The target is a SKP1-like protein from Trifolium, possibly a single domain: MSERFADITKTISVDDVDTISVHKMNSKMLEMVLEYCKNVKHNSGLMTDVELKDWIAQFLDVDPKTLLDLLTSACYMKVDSLMKLTWSKIDGMIKGKTPEEISEIFGAADN

The starting binder is a nanobody (VHH): EVQLVESGGGLVQAGGSLRLSCVASGIPTGGHPFAWYRQPPGNERDWVATIFADFTDYADSVKGRFTVSRDNAKNTLYLQMNSLEPEDTATYYCWDFGAGIWGQGTLVTVSS

Computed backbone of the complex, before any changes:
């Protein structure tokens, strides 16, 4: 974990992330945001547009609680493309729903 | 300790405007989504609008007439309602996704 963090942080520290904000996140969310940046930024010439869109769709295919945490983390790290994609998915899940339905989806009382 | 308090409701003529406020206590407004809902008399609560950071979304019935905004320094969310119609008559609630809570609501009555 620590070696992987150091390598991943070096990869994105200047262009995609406020270094101070990185220290305020849990390691799981940091790894997810860094994985996104690696695949989108470094692989844009290595994947077709279809392959990249498919990868992003699979990357965001996570449980709703994790998706909400990822939204918050992308906001803190100022990764605007991830924030927009994650928000678009969350907005689609909550649009037109009652608060009771939303509480079921996201589990408001999470221990 | 965590509370949402709505205010600004009242009686208004059709075509008029109102600005609703939701003051959040014990939670910041900037880090996660907030939403406005409304409950017409005798009906279920309906989604009106959502705000997260600078992103907003609206129910089709209110697009172009309602604007949601926030003032993080005051921990306050706003709903500007223009071109009000009698069908907008409802109790309006704000909802915080993080805490999973509502306020007590503020009544808006639009007369013809």
């Amino acid at each position: 974990m620590s070696e992987r963090f150091a390598d991943i942080t070096k990869t994105i520290s200047v262009d995609d992330v406020d270094t101070i904000s990185v220290h305020k996140m849990n390691s799981k969310m940091l790894e997810m945001v860094l994985e996104y940046c690696k695949n989108v930024k470094h692989n844009s010439g290595l994947m077709t547009d279809v392959e990249l869109k498919d990868w992003i769709a699979q990357f965001l295919d996570v449980d709703p609680k994790t998706l909400l945490d990822l939204l918050t983390s992308a906001c803190y790290m100022k990764v605007d493309s991830l924030m927009k994609l994650t928000w678009s998915k969350i907005d689609g899940m909550i649009k037109g729903k009652t608060p009771e339905e939303i509480s079921e989806i996201f589990g408001a009382a999470d221990n | 300790e965590v509370q949402l308090v709505e205010s600004g409701g009242g009686l208004v003529q059709a075509g008029g405007s109102l600005r609703l406020s939701c003051v959040a206590s014990g939670i910041p407004t900037g880090g996660h989504p907030f939403a406005w809902y409304r409950q017409p008399p005798g009906n279920e609560r309906d989604w009106v609008a959502t705000i997260f950071a600078d992103f907003t979304d609206y129910a089709d019935s209110v697009k172009g007439r309602f604007t949601v905004s926030r003032d993080n320094a005051k921990n306050t969310l706003y709903l500007q309602m223009n071109s009000l119609e009698p069908e907008d008559t409802a109790t309006y609630y704000c909802w915080d996704f993080g805490a999973g809570i509502w306020g007590q609501g503020t009544l808006v009555t639009v007369s013809s």

The site is mostly helical and hydrophobic. Binder Pro33, Phe52 and Phe55 gather around target Trp87, while binder Phe97 rests on target Ile94 and Ile102. Numbering runs sequentially along each chain, without an antibody scheme. Every structure and outcome here is computed, and none is measured.

## Mutant 1: CDR2 and CDR3

p.Phe52Trp/p.Asp57Glu/p.Phe97Leu/p.Gly100Ser ranks lower than the starting design. The edits alter the ring against target Leu71 and Met83 and the acid paired with target Lys95. The mutant cannot be placed reliably, so contacts do not explain the result.

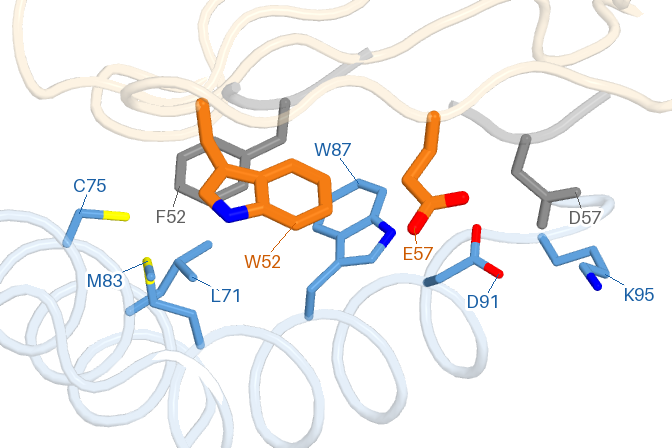
p.Phe52Trp/p.Asp57Glu, with old side chains gray, new ones orange, and target residues including Trp87 and Lys95 blue. These views use one predicted model apiece and draw its polar contacts as dashes; only those that persist from model to model count as bonds in the text.

## Mutant 2: polar side chains

p.Gly31Asp/p.Pro33Glu/p.Thr50Ser/p.Phe97His is predicted to impair binding. Glu33 and His97 may suit the hydrophobic site poorly, but no dependable model of the complex supports that inference.

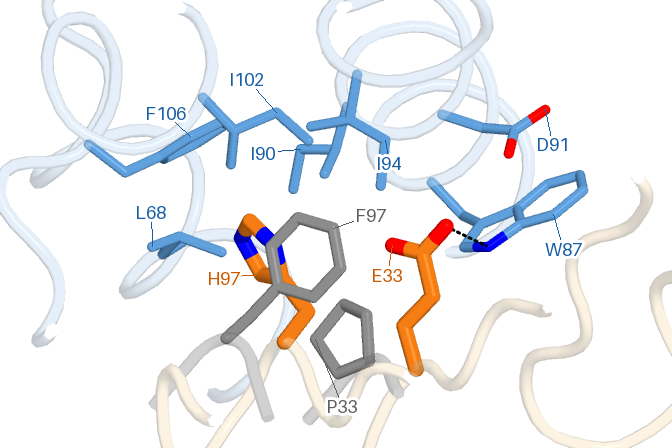
p.Phe97His/p.Pro33Glu with target Leu68, Trp87 and Ile94.

## Mutant 3: CDR1 and position 52

p.Gly31Asp/p.His32Ser/p.Pro33Val/p.Phe52Ala ranks higher and becomes the best design so far. The binder shifts, and its Asp31 hydrogen-bonds to target Tyr76, while Val33 and Ala52 stay on target Leu71 but leave Trp87. Binder Asp57 moves away from target Asp91, perhaps easing charge repulsion.

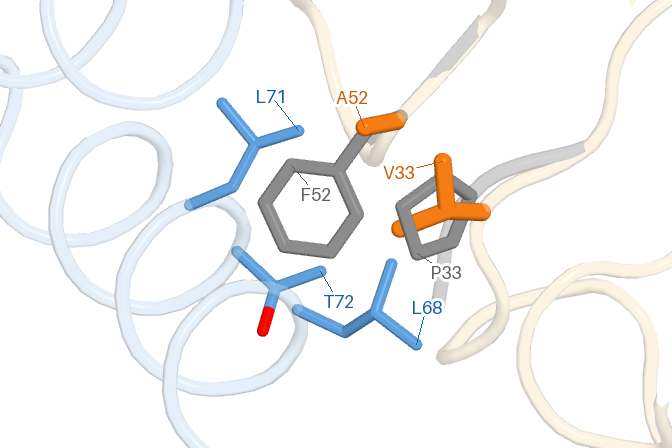
p.Phe52Ala/p.Pro33Val with target Leu68 and Leu71, the old binder overlaid on the new pose.

## Mutant 4: position 100

p.Gly100Ala is predicted to be beneficial and is carried forward. Glycine only grazes target Ser103 and Ala108, whereas alanine meets target Phe106. The added methyl probably supplies useful nonpolar contact with that ring.

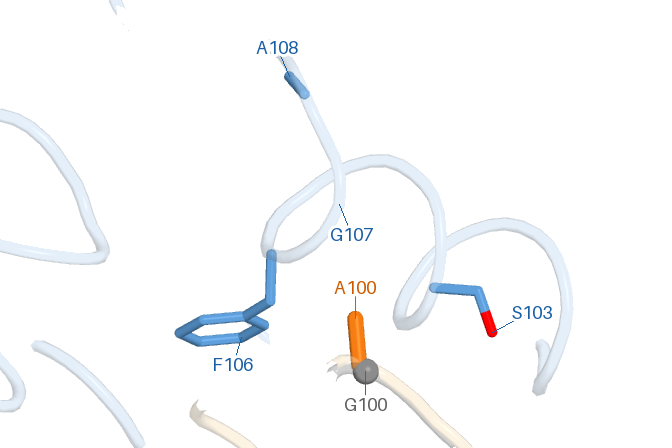
p.Gly100Ala with target Ser103 and Phe106.

## Mutant 5: CDR2 and CDR3

p.Phe55Tyr/p.Asp57Glu/p.Gly98Gln/p.Ala99Arg comes out ahead in the prediction, and all these edits are kept. Tyr55 retains target Met83 and Trp87 and adds Leu71, Cys75 and Lys84. Glu57 stays against target Trp87 without the former hydrogen bond, Gln98 settles on target Leu68, and Arg99 has no stable partner. Tyrosine's broader packing may help, but its effect is not isolated.

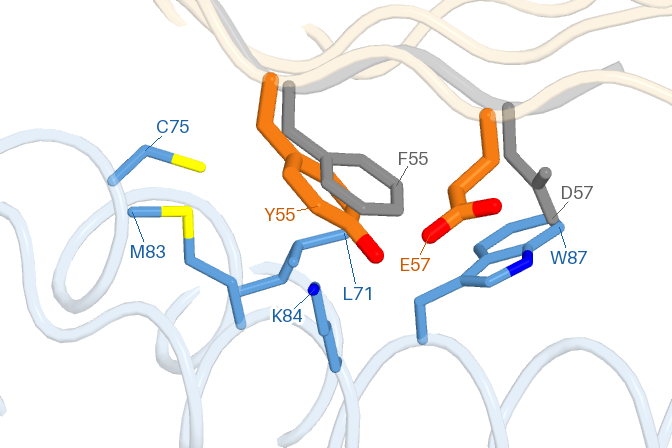
p.Phe55Tyr/p.Asp57Glu with target Leu71, Met83 and Trp87.

## Mutant 6: hydrophobic side chains

p.Gly30Leu/p.Ala53Phe/p.Tyr55Ile/p.Phe97Ile ranks far lower than the best design so far. In a shifted pose, Phe53 gains target Thr72 and Tyr76. Both isoleucines cover less of the target than the rings they replace, which may outweigh that gain.

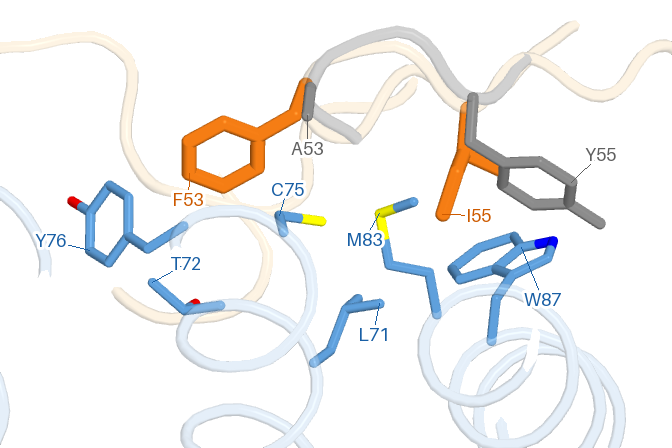
p.Tyr55Ile/p.Ala53Phe with target Cys75 and Met83, the old binder overlaid on the new pose.

## Mutant 7: position 52

The reversion p.Ala52Phe is expected to reduce affinity. The ring reaches beyond target Leu71 to Cys75, Met83 and Trp87, which binder Tyr55 already touches. Tyr55 loses target Lys84, and binder Asp54 loses its salt bridge to target Lys78. Bulk here seems to disturb neighbouring contacts.

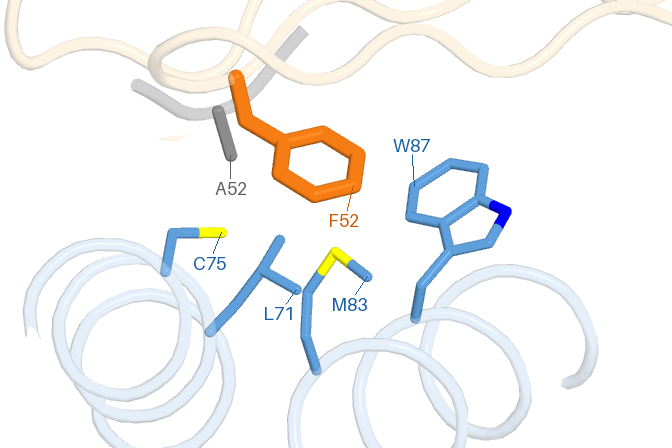
p.Ala52Phe with target Leu71, Cys75, Met83 and Trp87.

## Mutant 8: CDR1 and CDR2

p.Gly30Asp/p.Asp31Arg/p.Asp54Gly/p.Tyr55Val is predicted to be strongly deleterious. Gly54 cannot form the salt bridge to target Lys78, and Val55 keeps only target Met83. Either loss could matter, although Arg31 gains target Lys24.

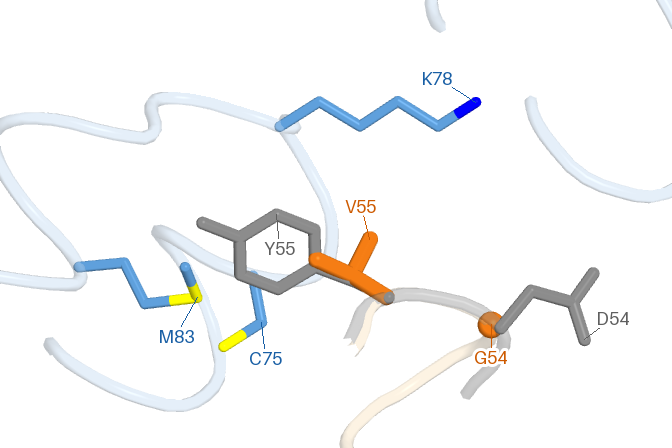
p.Tyr55Val/p.Asp54Gly with target Lys78 and Met83, the old binder overlaid on the new pose.

## Mutant 9: position 97

p.Phe97Leu is predicted to impair binding severely. Phenylalanine spans target Leu68, Trp87, Ile90, Ile94 and Phe106, while leucine holds only Leu68. Binder Trp95 and Ala100 also lose target Phe106. Hydrophobicity alone appears insufficient: this pocket probably needs the ring's size and shape.

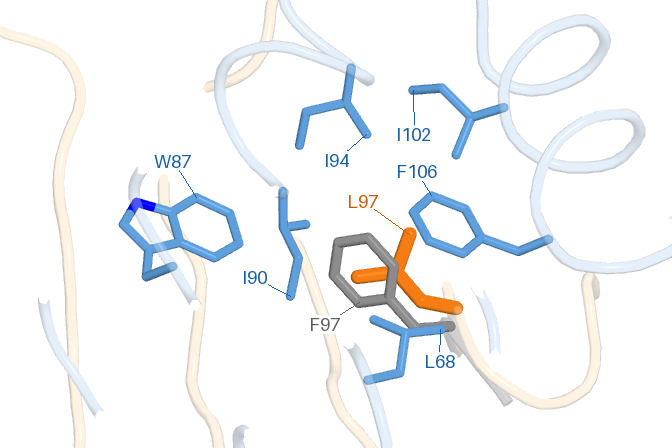
p.Phe97Leu with target Leu68, Trp87 and Phe106.

## Mutant 10: acidic positions and Phe97

p.Asp31Pro/p.Asp54Glu/p.Glu57Arg/p.Phe97Leu comes out far behind in the prediction. Arg57 gains a salt bridge to target Asp91, but Glu54 loses the one to target Lys78. Leu97 again holds only target Leu68 and could account for the drop by itself.

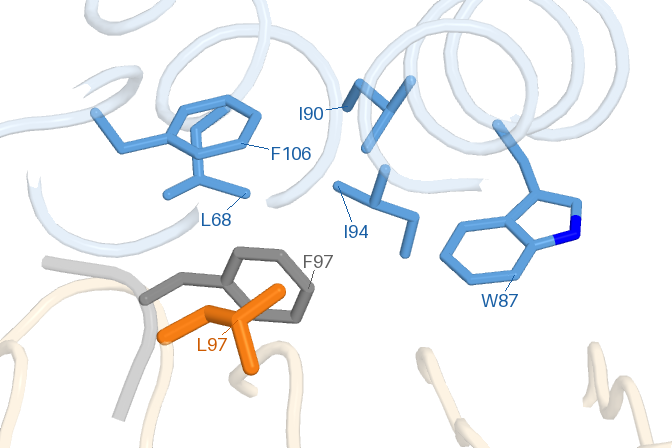
p.Phe97Leu with target Leu68, Ile90 and Ile94.

## Mutant 11: position 98

p.Gln98Val is predicted to be neutral and is not kept. Glutamine lies against target Leu68 and valine merely brushes it, suggesting that this contact contributes little.

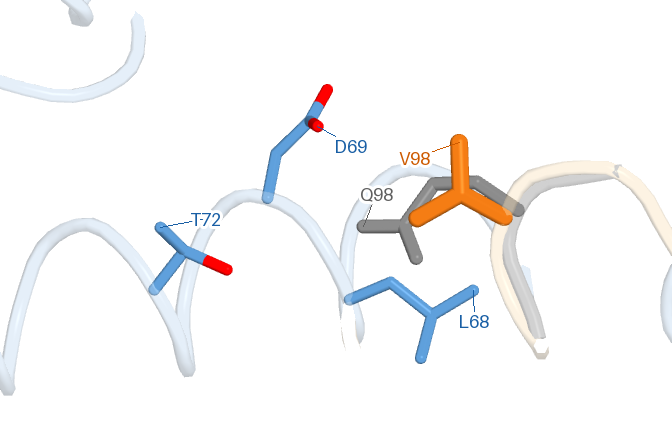
p.Gln98Val with target Leu68, Asp69 and Thr72.

## Mutant 12: all three CDRs

p.Gly30Met/p.Ala53Phe/p.Tyr55Arg/p.Phe97Leu ranks much lower. The binder shifts, and Phe53 takes over target Leu71, Cys75 and Met83 from position 55. Leu97 reaches only target Ile94 and Ile102, probably leaving the pocket underfilled.

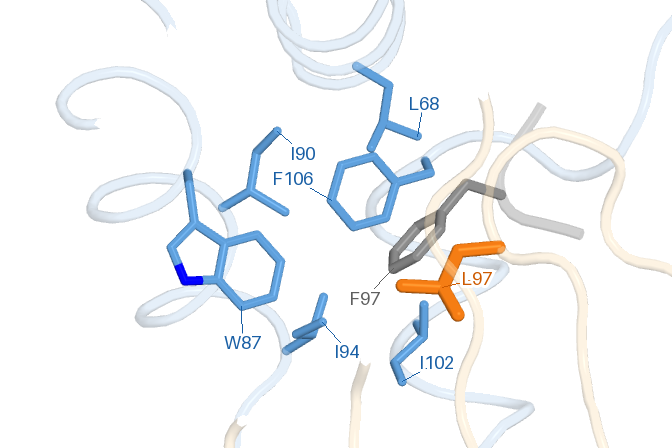
p.Phe97Leu with target Ile94, Ile102 and Phe106.

## Mutant 13: positions 31, 54, 97 and 100

p.Asp31Asn/p.Asp54Glu/p.Phe97His/p.Ala100Ile is expected to reduce affinity sharply. The replaced residues engage target Tyr76, Lys78 and the pocket around Phe106. The new complex is too uncertain to show which contacts survive.

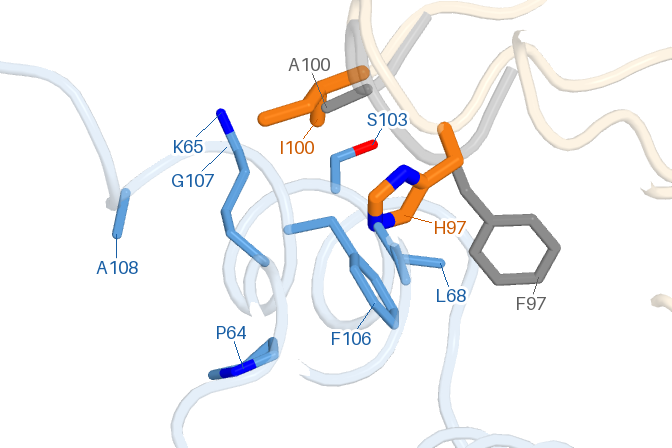
p.Phe97His/p.Ala100Ile with target Leu68 and Phe106, the mutant overlaid on the earlier pose.

## Mutant 14: CDR1 and CDR2

p.Pro28Ile/p.Gly30Asp/p.Ala52Ile/p.Tyr55Phe ranks far lower. Ile52 gains target Cys75, but Phe55 keeps only target Met83 and Lys84, and binder Val33 leaves target Leu68 and Leu71. Crowding at position 52 is plausible, though inseparable from the other edits.

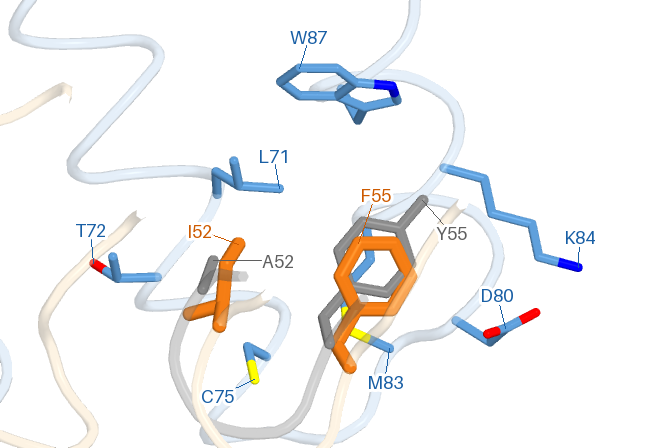
p.Tyr55Phe/p.Ala52Ile with target Leu71, Cys75 and Met83.

## Mutant 15: position 57 and CDR3

p.Glu57Asp/p.Phe97Val/p.Gln98Ser/p.Ala100Glu is predicted to be highly deleterious. The binder moves, with Glu100 forming a salt bridge to target Lys65 and Ser98 a hydrogen bond to target Thr72. Val97 retains only target Trp87, and the polar gains apparently cannot replace the lost packing.

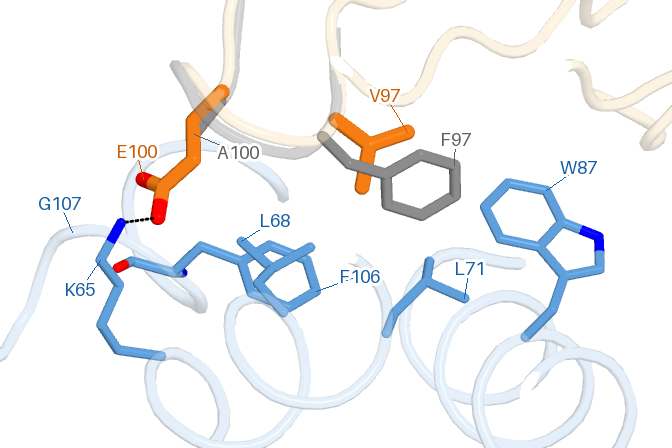
p.Phe97Val/p.Ala100Glu with target Lys65 and Trp87, the old binder overlaid on the new pose.

## Mutant 16: position 28 and CDR2

p.Pro28Ile/p.Ala52Val/p.Ala53Gly/p.Tyr55Phe comes out behind in the prediction. Val52 adds target Thr72 and Cys75, while Gly53 gives up target Cys75 and Phe55 loses target Lys84. Added bulk, the missing methyl or the missing hydroxyl could each contribute.

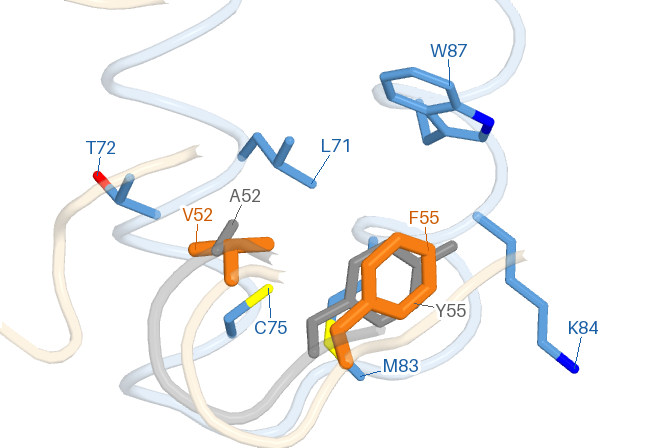
p.Tyr55Phe/p.Ala52Val with target Thr72, Cys75 and Lys84.

## Mutant 17: all three CDRs

p.Val33Thr/p.Ala52Ile/p.Asp54Leu/p.Phe97Tyr is predicted to impair binding greatly. Thr33 loosens from the target leucines, and Leu54 cannot pair with target Lys78. Tyr97 loses target Trp87 and Ile90, so its hydroxyl may fit the nonpolar pocket poorly, although the other edits obscure this.

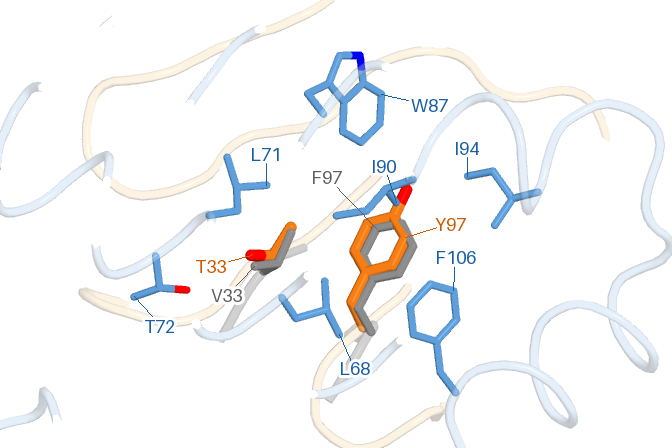
p.Phe97Tyr/p.Val33Thr with target Leu68, Trp87 and Ile90.

## Mutant 18: positions 30, 50, 53 and 97

p.Gly30Ser/p.Thr50His/p.Ala53Lys/p.Phe97Leu ranks far lower. In the shifted complex, Lys53 sits near target Lys24, where repulsion is likely. Binder Asp54 loses its salt bridge, and Leu97 keeps only target Leu68.

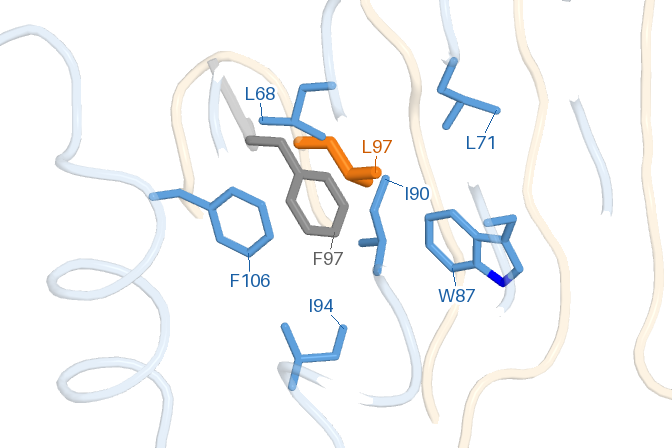
p.Phe97Leu with target Leu68, Leu71 and Trp87.

## The resulting design

Mutant 5 is the best overall and ranks far higher than the start, with a confidently predicted interface. It carries p.Gly31Asp/p.His32Ser/p.Pro33Val/p.Phe52Ala/p.Phe55Tyr/p.Asp57Glu/p.Gly98Gln/p.Ala99Arg/p.Gly100Ala.

Its sequence is: EVQLVESGGGLVQAGGSLRLSCVASGIPTGDSVFAWYRQPPGNERDWVATIAADYTEYADSVKGRFTVSRDNAKNTLYLQMNSLEPEDTATYYCWDFQRAIWGQGTLVTVSS

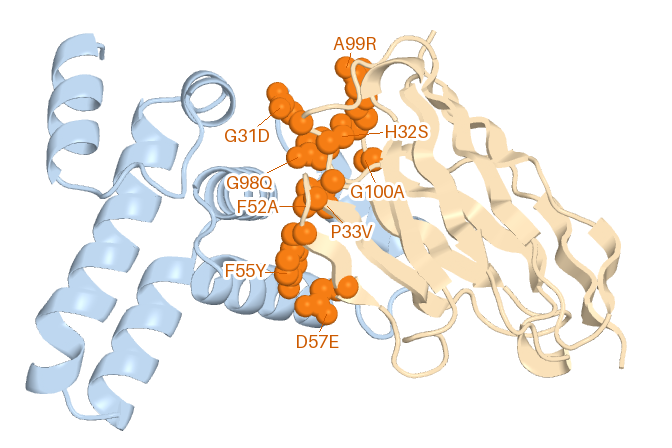
The final complex, with the target pale blue, the binder pale orange and side chains that differ from the start as orange spheres.

The predictions favor two aromatic anchors with small side chains nearby. Single edits give the firmest support: binder Phe97 fills the pocket between target Leu68, Trp87, Ile90, Ile94 and Phe106, Ala100 sets a methyl against target Phe106, and position 52 prefers alanine to phenylalanine. Position 98 tolerates either glutamine or valine.

The evidence for the other anchor, binder Tyr55 across target Leu71, Cys75, Met83, Lys84 and Trp87, comes from combined edits. The same caution applies to the binder's small nonpolar Val33 and Ala53, and to its Asp31 and Asp54, which engage target Tyr76 and Lys78 respectively.

The predictions argue against replacing Phe97, losing the ring at position 55, enlarging positions 52 or 53, and trading hydrophobic packing for new salt bridges.